# Designing a nanobody against a bacterial DUF1364 domain-containing protein

Target sequence: MSKLRQSAKGMPCTLQLECCNHNCETTVLAHIRLGFNAGFGQKPPDHHALFACSDCHDAIDGRTKDYWDYKDLLRGHLRTMDVWVKQGLIKF

Starting nanobody, numbered sequentially along the chain: EVQLVESGGGLVQPGGSLRLSCAASGRTIGIFIHGWFRQAPGKGRELVASIDTLLGDTYYPDSVEGRFTISRDNAKRMVYLQMNSLRAEDTAVYYCAARHEDSPPDEYEYWGQGTQVTVSS

The predicted pose of the binder on its target:
């Protein structure tokens, strides 16, 4: 799992919400927490994730009142998946 | 309000080199594709380089391939155009531009004010 988490280092934020700080140094692998994942009582797997700067990460985790929509999560995840495929971290 | 600001234009002799810079500021909300366009007097704008700043993919038309190189520094929110082996026909105003990855390749949403590049003896 550390390979997916490491892949976020230095990457642009894939959310770029209004609150985005555009600071690649803060980018982490942010997990996507949908209701189905919460129903298992487990943390989401690292591939249920996207690259987010610290401010966008706080927003989608509900630590701030900044606006976001499930469309933002979907687009951020798809962008992150494209990086993983290009880097060979996910194959199909 | 995203702003793109070009710099680095100027007068250069044929065969010379210039490096253009594009600084991005403000909110670019989901904008990952940057391009450089040029417009010579009496002509339309033409794309001379583009880059996907997330994936790193680049594109160049034949007229500049091998001579121009686009690059980025995501930490500084900068995009660069290195122009080598310059020719008189490269004389134009050069514009930095940006678009969503989902937009048609010729539909850029955000534009700088332009920087003049003049190639003459």
């Amino acid at each position: 799992m550390s390979k997916l988490r490491q892949s976020a280092k230095g990457m642009p934020c894939t959310l770029q919400l209004e609150c985005c700080n555009h600071n690649c140094e803060t980018t982490v692998l942010a997990h996507i927490r949908l209701g189905f994942n919460a129903g298992f009582g487990q943390k989401p797997p690292d591939h249920h994730a996207l690259f987010a700067c610290s401010d966008c990460h706080d927003a989608i985790d509900g630590r701030t009142k900044d606006y976001w929509d499930y469309k933002d999560l979907l687009r951020g995840h798809l962008r992150t998946m494209d990086v993983w495929v290009k880097q060979g971290l996910i194959k199909f | 309000e995203v702003q793109l600001v070009e710099s680095g234009g100027g007068l250069v002799q044929p065969g010379g080199s210039l490096r253009l810079s594009c600084a991005a500021s403000g909110r670019t909300i989901g904008i990952f594709i940057h391009g450089w366009f040029r417009q010579a007097p009496g002509k339309g704008r033409e794309l001379v380089a583009s880059i996907d700043t997330l994936l790193g993919d680049t594109y160049y038309p034949d007229s500049v391939e091998g001579r121009f190189t686009i690059s980025r520094d995501n930490a500084k929110r900068m995009v660069y155009l290195q122009m080598n082996s310059l020719r008189a026909e490269d004389t134009a105003v050069y514009y930095c531009a940006a678009r969503h990855e989902d937009s048609p390749p010729d539909e850029y949403e955000y534009w700088g004010q332009g920087t003049q590049v003049t190639v003459s003896s």

All structures and effects on binding described here are computed predictions, not laboratory measurements.

## The CDR loops and the target's basic residues

Trial 1 makes two replacements in the binder, T28→K in CDR1 and D57→M in CDR2. T28 hydrogen-bonds to the target's Q16, and D57 forms a salt bridge with the target's K86. Relative to the starting design, the pair leaves the predicted association essentially unaltered. K28 only grazes Q16 and H22, and M57 only grazes K86. Two polar contacts disappear at little apparent cost, which suggests that neither is essential here. The starting design remains the parent, the best design so far, on which the next trial is built.

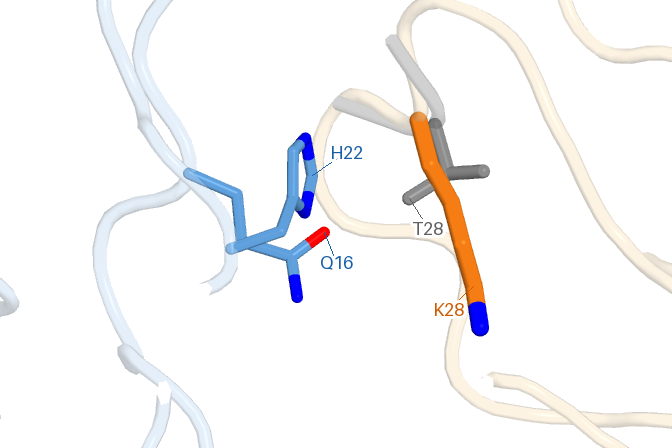
T28→K beside the target's Q16 and H22, with the old side chain in gray, the new one in orange and target residues in blue. Dashes in these pictures mark polar contacts in a single prediction; the description keeps to bonds found in a majority of the models.

Trial 2 makes E101→D in CDR3, where the glutamate forms a salt bridge with the target's R79. The replacement leaves the nanobody a stronger predicted binder and is carried forward. D101 makes the same salt bridge, so the contacts alone do not explain the gain. Possibly the shorter side chain gives up less freedom when it pairs with the arginine.

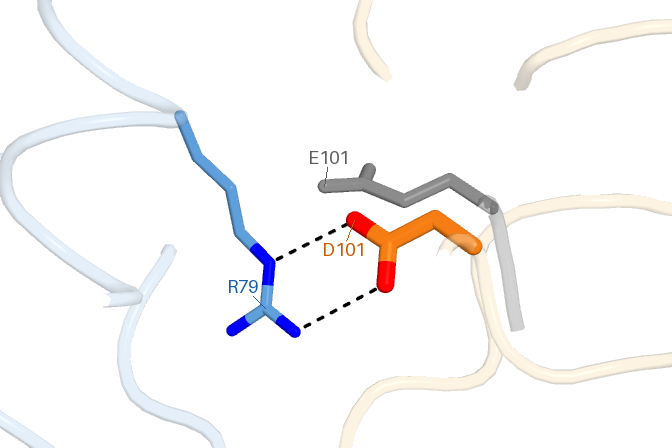
E101→D with the target's R79.

Trial 3 combines G30→D in CDR1 with L55→V in CDR2. The backbone of G30 hydrogen-bonds to the target's Q16, while L55 rests against D82 and V83 on a target helix. All told, the variant is predicted to bind more weakly than the parent and is dropped. D30 gains salt bridges to the target's R75 and R79 but loses the bond to Q16, and V55 touches D82 and K86 but no longer V83. Either loss could outweigh the new charge pairs.

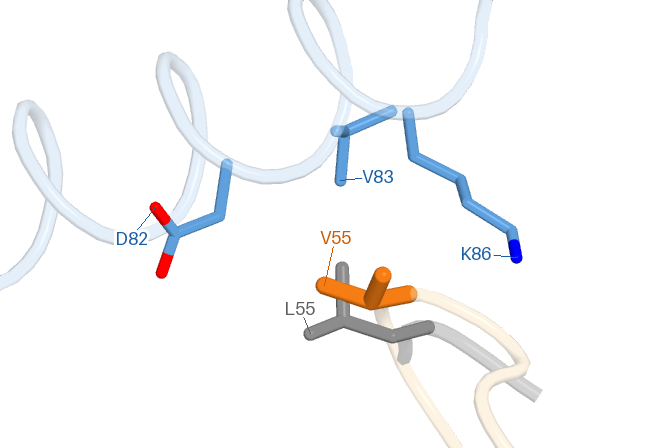
L55→V with the target's D82, V83 and K86.

Trial 4 pairs I29→Y in CDR1 with D102→E in CDR3. I29 hardly reaches the target's Q16 and E18, and D102 forms a salt bridge with the target's R75. With both replacements included, the binder is expected to outbind the parent, and it becomes the new one. Y29 lies against E18, while E102 keeps the salt bridge and also packs along R75. Both larger side chains plausibly add contact surface, though their shares cannot be separated.

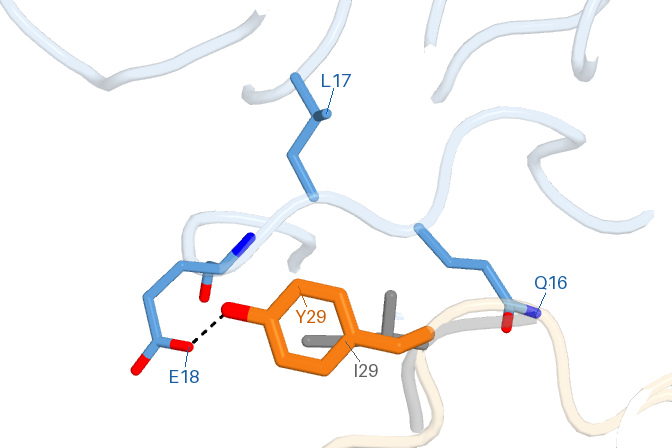
I29→Y with the target's Q16, L17 and E18.

Trial 5 introduces D101→R and E102→P, replacing the binder's salt-bridge partners for the target's R79 and R75. Built from the parent, this variant is the weaker binder in the prediction and is not kept. R101 pairs with the target's D82 and makes a backbone hydrogen bond to R79, but P102 has no lasting contact. The binder's R27, L54 and L55 also lose some packing. One new salt bridge apparently cannot make up for removing both acids that face the arginines.

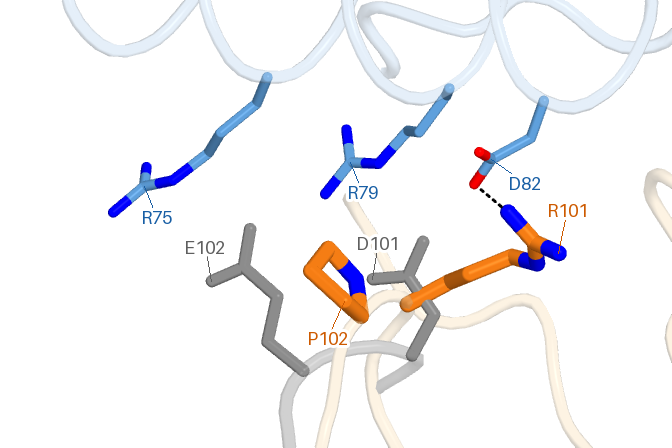
D101→R and E102→P with the target's R75, R79 and D82.

## Packing by CDR2 and CDR1

Trial 6 makes L55→T alone. In this parent, L55 spans the target's D82, V83 and K86. Given the threonine, predicted binding drops, and the leucine stays. T55 touches only D82, and a new backbone hydrogen bond from the binder's Y29 to the target's Q16 does not compensate. Threonine, like valine, is short and branches close to the backbone, and both lose V83. Reach is probably what this position needs.

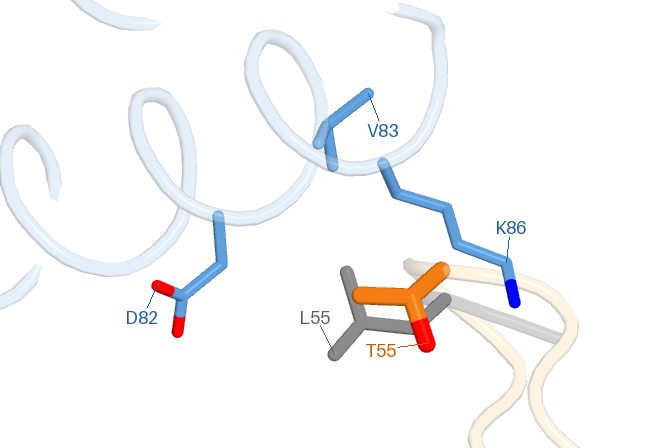
L55→T with the target's D82, V83 and K86.

Trial 7 makes F32→T in CDR1, where the ring packs against the target's Q16 and R79. Relative to the parent, the replacement weakens the modelled association and is discarded. T32 hydrogen-bonds to R79, and the binder's D52 and D101 gain contacts with that arginine too, but E102 loses its salt bridge to the target's R75. A flat ring can lie against both an amide and an arginine, and extra polar contacts to R79 seem a poor substitute.

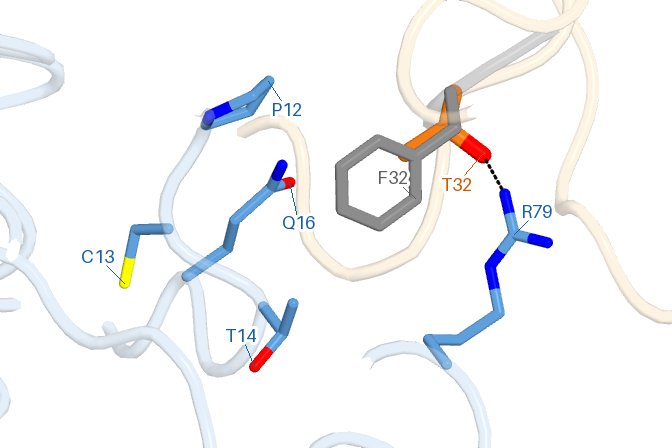
F32→T with the target's P12, C13, T14, Q16 and R79.

## CDR1 along the target loop, with CDR3 alongside

Trial 8 combines T28→K with Y29→P. In the parent, T28 hydrogen-bonds to the target's Q16 and packs against H22, while Y29 sits on E18. The pair leaves the nanobody a weaker predicted binder, so the parent stands. K28 merely brushes Q16, and P29 packs against Q16 instead of E18. The binder's D52 gains a salt bridge to the target's R79, but G30 loses its bond to Q16 and F32 comes off R79. Since K28 was tolerated in trial 1, I suspect that proline's backbone constraint disturbs CDR1, although it is not tested alone.

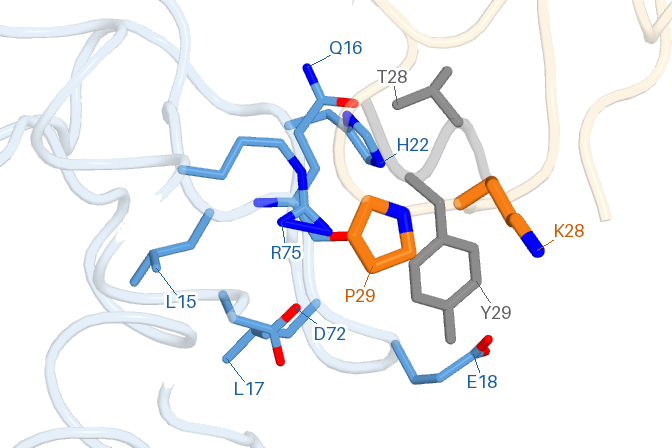
Y29→P and T28→K with the target's L15, Q16, L17, E18, H22, D72 and R75.

Trial 9 makes T28→S, at the contact with the target's Q16 and H22, and S103→L, at a CDR3 position with no stable target contact. All told, the variant is computed to bind more weakly and is set aside. Neither new residue engages the target consistently, and the binder's F32 loses its packing on the target's R79. Those lost contacts may matter, but they do not reveal which replacement is responsible.

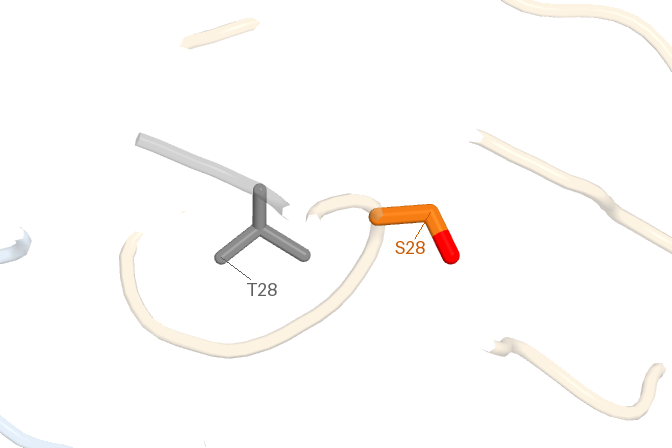
T28→S with the old binder superposed on the new pose, where no target residue is near enough to be drawn.

Trial 10 brings together F32→L and E102→N. F32 rests on the target's Q16 and R79, and E102 both packs against R75 and pairs with its charge. With these replacements, the binder is expected to fall far short of the parent, and neither is kept. L32 finds no persistent contact, and neutral N102 scarcely touches R75. The large drop probably reflects losing two anchors at once. Even a hydrophobic leucine does not reproduce the ring's packing.

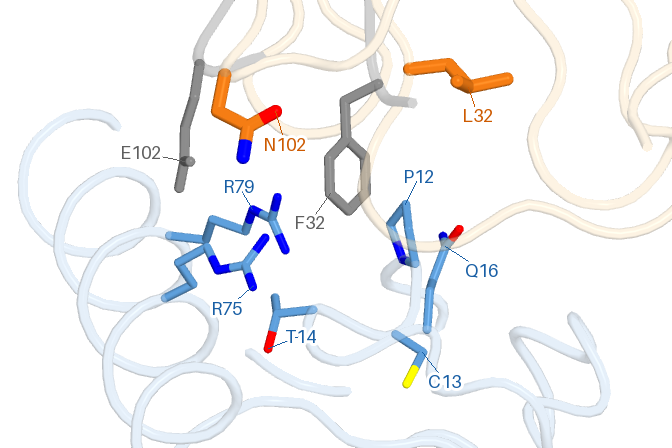
F32→L and E102→N with the target's P12, C13, T14, Q16, R75 and R79.

Trial 11 makes T28→D and D101→E. T28 contacts the target's Q16 and H22, and D101 pairs with R79. Made from the parent, the variant is the weaker predicted binder and goes no further. D28 makes only glancing contact with Q16 and H22, while E101 keeps the salt bridge and adds packing on R79. The result agrees with the preference for aspartate at 101 in trial 2, though the lost contacts at 28 may contribute.

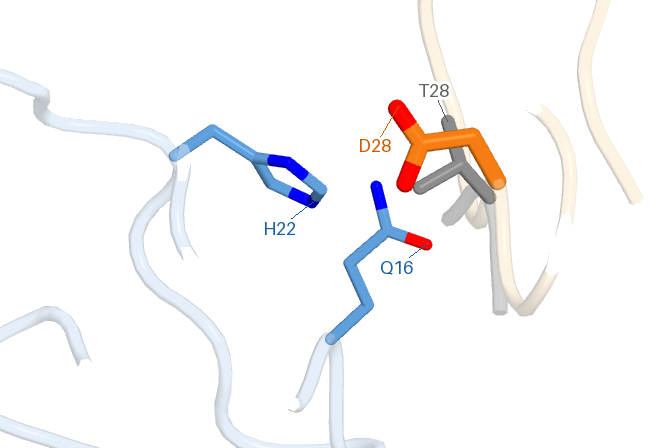
T28→D with the target's Q16 and H22.

Trial 12 changes two neighbors, Y29→G and G30→D. Y29 lies against the target's E18, and the G30 backbone bonds to Q16. Given this pair, predicted binding drops sharply, and the parent is retained. G29 only skims the target, while D30 packs against Q16 and hydrogen-bonds to H22. The binder's I31 and E102 pick up the target's R79, but F32 loses both Q16 and R79, and L54 loses T14. Moving the flexible glycine by one position seems to reseat CDR1 at the expense of the main packing contacts.

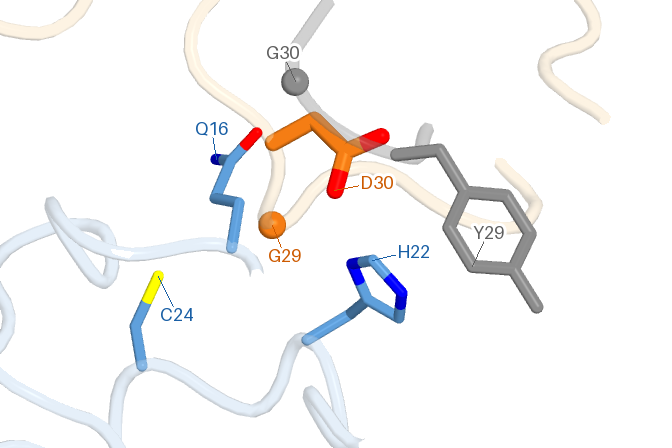
Y29→G and G30→D with the target's Q16, H22 and C24, the old binder superposed on the new pose.

Trial 13 combines T28→S with Y29→R, replacing the residues that touch the target's Q16 and H22, and E18, respectively. Relative to the parent, the modelled association is about the same, so the parent stays. S28 keeps the hydrogen bond to Q16. R29 forms a salt bridge with the target's D72 but also approaches the like charge of R75. At the target's R79, the binder's D52 and D101 gain contacts while F32 loses one. The gains and losses may roughly cancel.

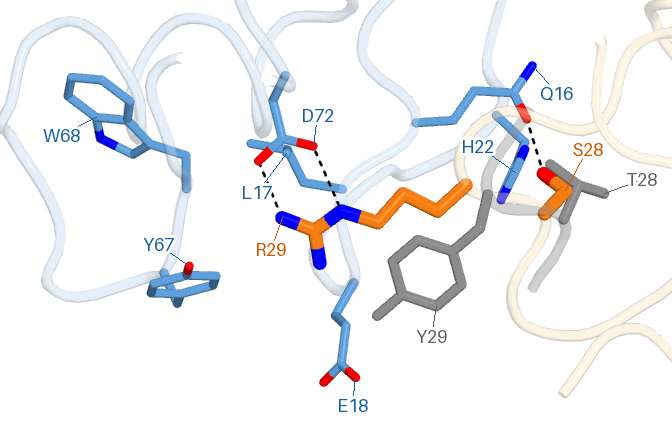
Y29→R and T28→S with the target's Q16, L17, E18, H22, Y67, W68 and D72.

Trial 14 makes T28→I alone, removing the hydroxyl from the residue that bonds to the target's Q16 and packs against H22. The replacement leaves the nanobody a weaker predicted binder and is rejected. I28 keeps the H22 packing without the hydrogen bond, and the binder's Y29 now touches Q16. Because trial 1 lost that bond at little cost, the trouble may also lie in placing a bulky, branched, nonpolar group at this polar site.

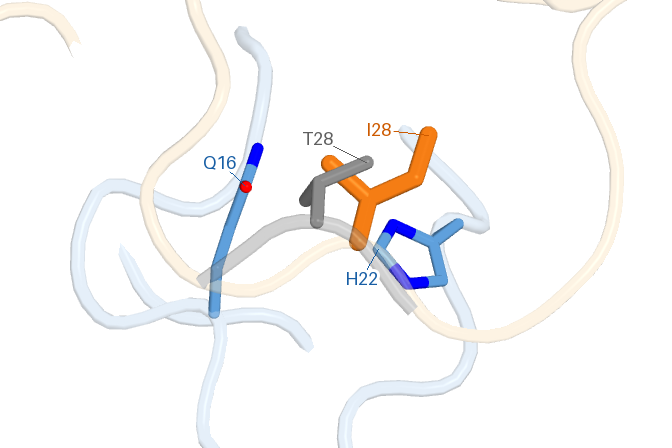
T28→I with the target's Q16 and H22.

Trial 15 makes Y29→W, enlarging the ring that sits on the target's E18. All told, the tryptophan variant is predicted to bind more weakly, and tyrosine stays. W29 packs against the target's L17 instead of E18. The larger ring presumably fits this stretch of loop less well, and a more hydrophobic partner brings no net benefit.

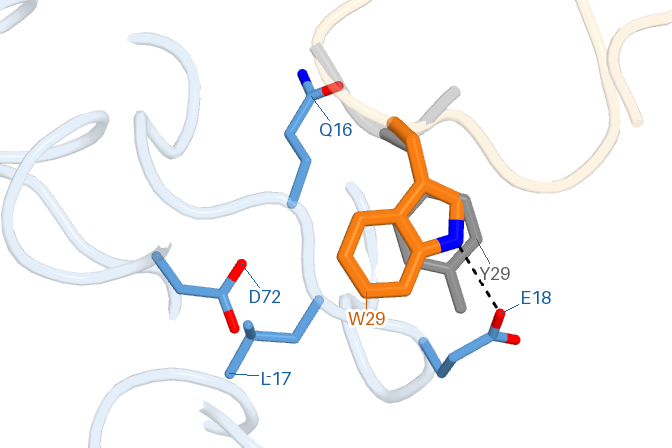
Y29→W with the target's Q16, L17, E18 and D72.

## CDR1 and CDR2 around H22, P12 and V83

Trial 16 pairs T28→S with T53→I in CDR2. T28 contacts the target's Q16 and H22, whereas T53 only just reaches P12. With both replacements, the binder is expected to outperform the parent, and both are carried forward. S28 keeps the bond to Q16, and I53 still only grazes P12, so the contacts offer little explanation. S28 brought no gain in its two earlier pairings, which hints that a more hydrophobic residue beside P12 helps, but I53 is not tested alone.

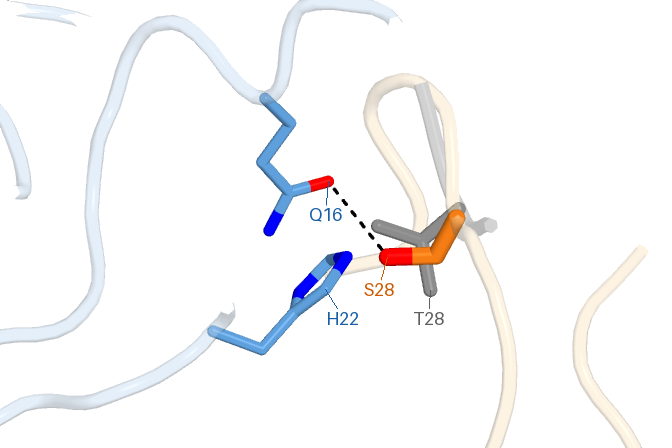
T28→S with the target's Q16 and H22.

Trial 17 makes S28→R, replacing the serine that hydrogen-bonds to the target's Q16. Built on the new parent, this variant is the weaker binder in the model and is dropped. R28 gives up Q16 for packing and a backbone hydrogen bond with the target's H22. The exchange apparently does not pay, perhaps because a long, flexible side chain is costly to order here.

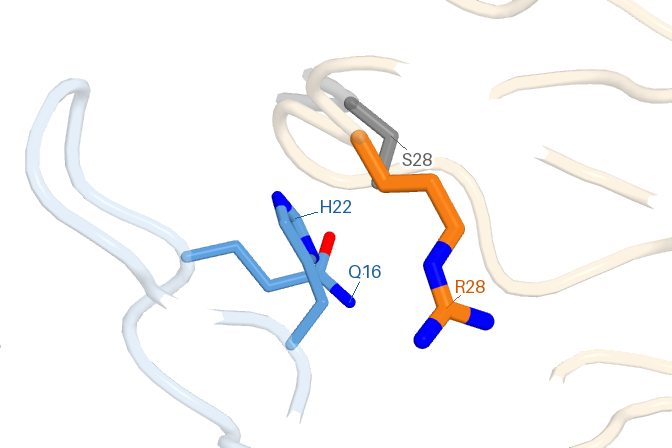
S28→R with the target's Q16 and H22.

Trial 18 combines S28→G with L55→K. S28 bonds to the target's Q16, and L55 packs against D82 and V83. Given these replacements, predicted binding rises, and the variant becomes the parent. K55 keeps both packing contacts, presumably through its long hydrocarbon stem; its charge may suit D82, although no salt bridge appears. G28 has no stable contact, but CDR1 rearranges. The binder's G26 and R27 engage the target's H22, R27 leaves E18, and G30 releases Q16. In CDR2, I53 now packs against the target's P12. Glycine may allow this new fit, but the two replacements cannot be credited separately.

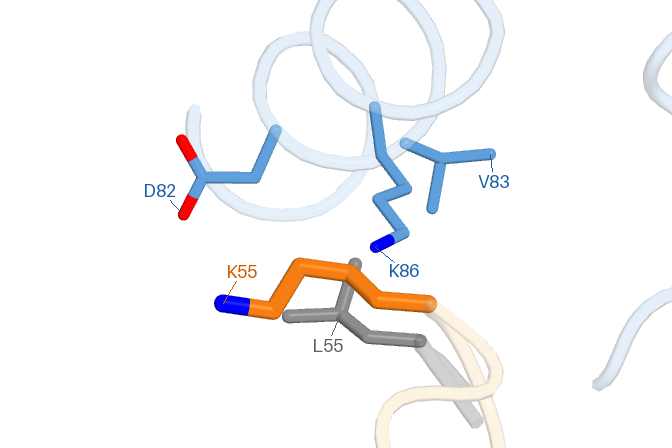
L55→K with the target's D82, V83 and K86.

Trial 19 makes G26→W in CDR1 and L54→Y in CDR2. The G26 backbone hydrogen-bonds to the target's H22, and L54 nestles among P12, T14 and R79. Relative to the parent, the pair greatly weakens the predicted association and is discarded. The model cannot place this binder with any confidence, so there are no new contacts to interpret. Either large ring could crowd a closely fitting site.

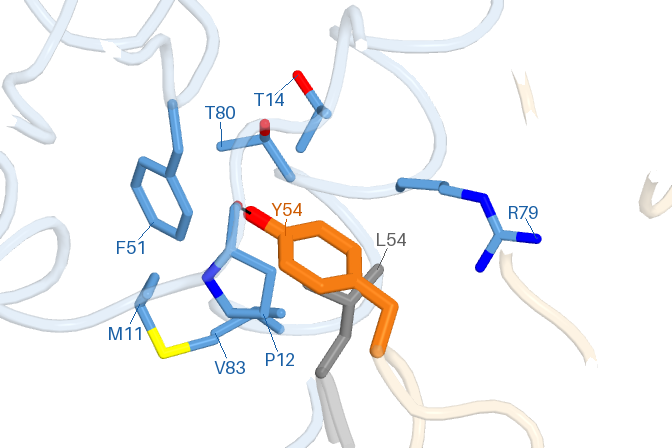
L54→Y with the target's M11, P12, T14, F51, R79, T80 and V83.

## The resulting interface

The best design overall comes from trial 18. It carries T28→G, I29→Y, T53→I, L55→K, E101→D and D102→E, has a confidently modelled interface, and is predicted to bind far better than the starting nanobody.

Final sequence: EVQLVESGGGLVQPGGSLRLSCAASGRGYGIFIHGWFRQAPGKGRELVASIDILKGDTYYPDSVEGRFTISRDNAKRMVYLQMNSLRAEDTAVYYCAARHDESPPDEYEYWGQGTQVTVSS

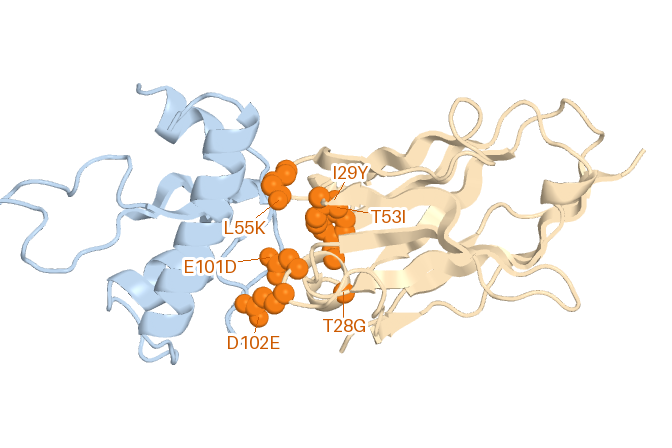
The final complex, with the target in pale blue, the binder in pale orange and side chains that differ from the start as orange spheres.

The predictions favor two CDR3 acids facing the target's helical arginines: aspartate at binder position 101 for R79 and, less directly tested, glutamate at 102 for R75. They favor an aromatic ring at 32, packed against the target's P12, Q16 and R79, with nonpolar I53 beside P12 and L54 among P12, T14 and R79. Binder position 55 seems to need the reach of leucine or lysine to cover the target's D82 and V83. The binder's D57 pairs with the target's K86 but appears less critical.

Along the target's loop, the best design uses G26 and R27 to meet H22, supported by the untested framework residues N74, against the target's G10, P12 and C24, and R77, against the H22 backbone. The favored designs have a small residue at 28, tyrosine at 29 and glycine at 30, although these three make no steady target contact in the final model.

The predictions argue against short branched residues at 55, a smaller residue at 32, isoleucine or arginine at 28, and tryptophan at 29. On the evidence of paired replacements, they also disfavor removing the CDR3 acids, aspartate at 30, and large rings at 26 and 54 together. Added salt bridges repeatedly fail to improve predicted binding when existing packing is lost, so the models favor preserving that packing first.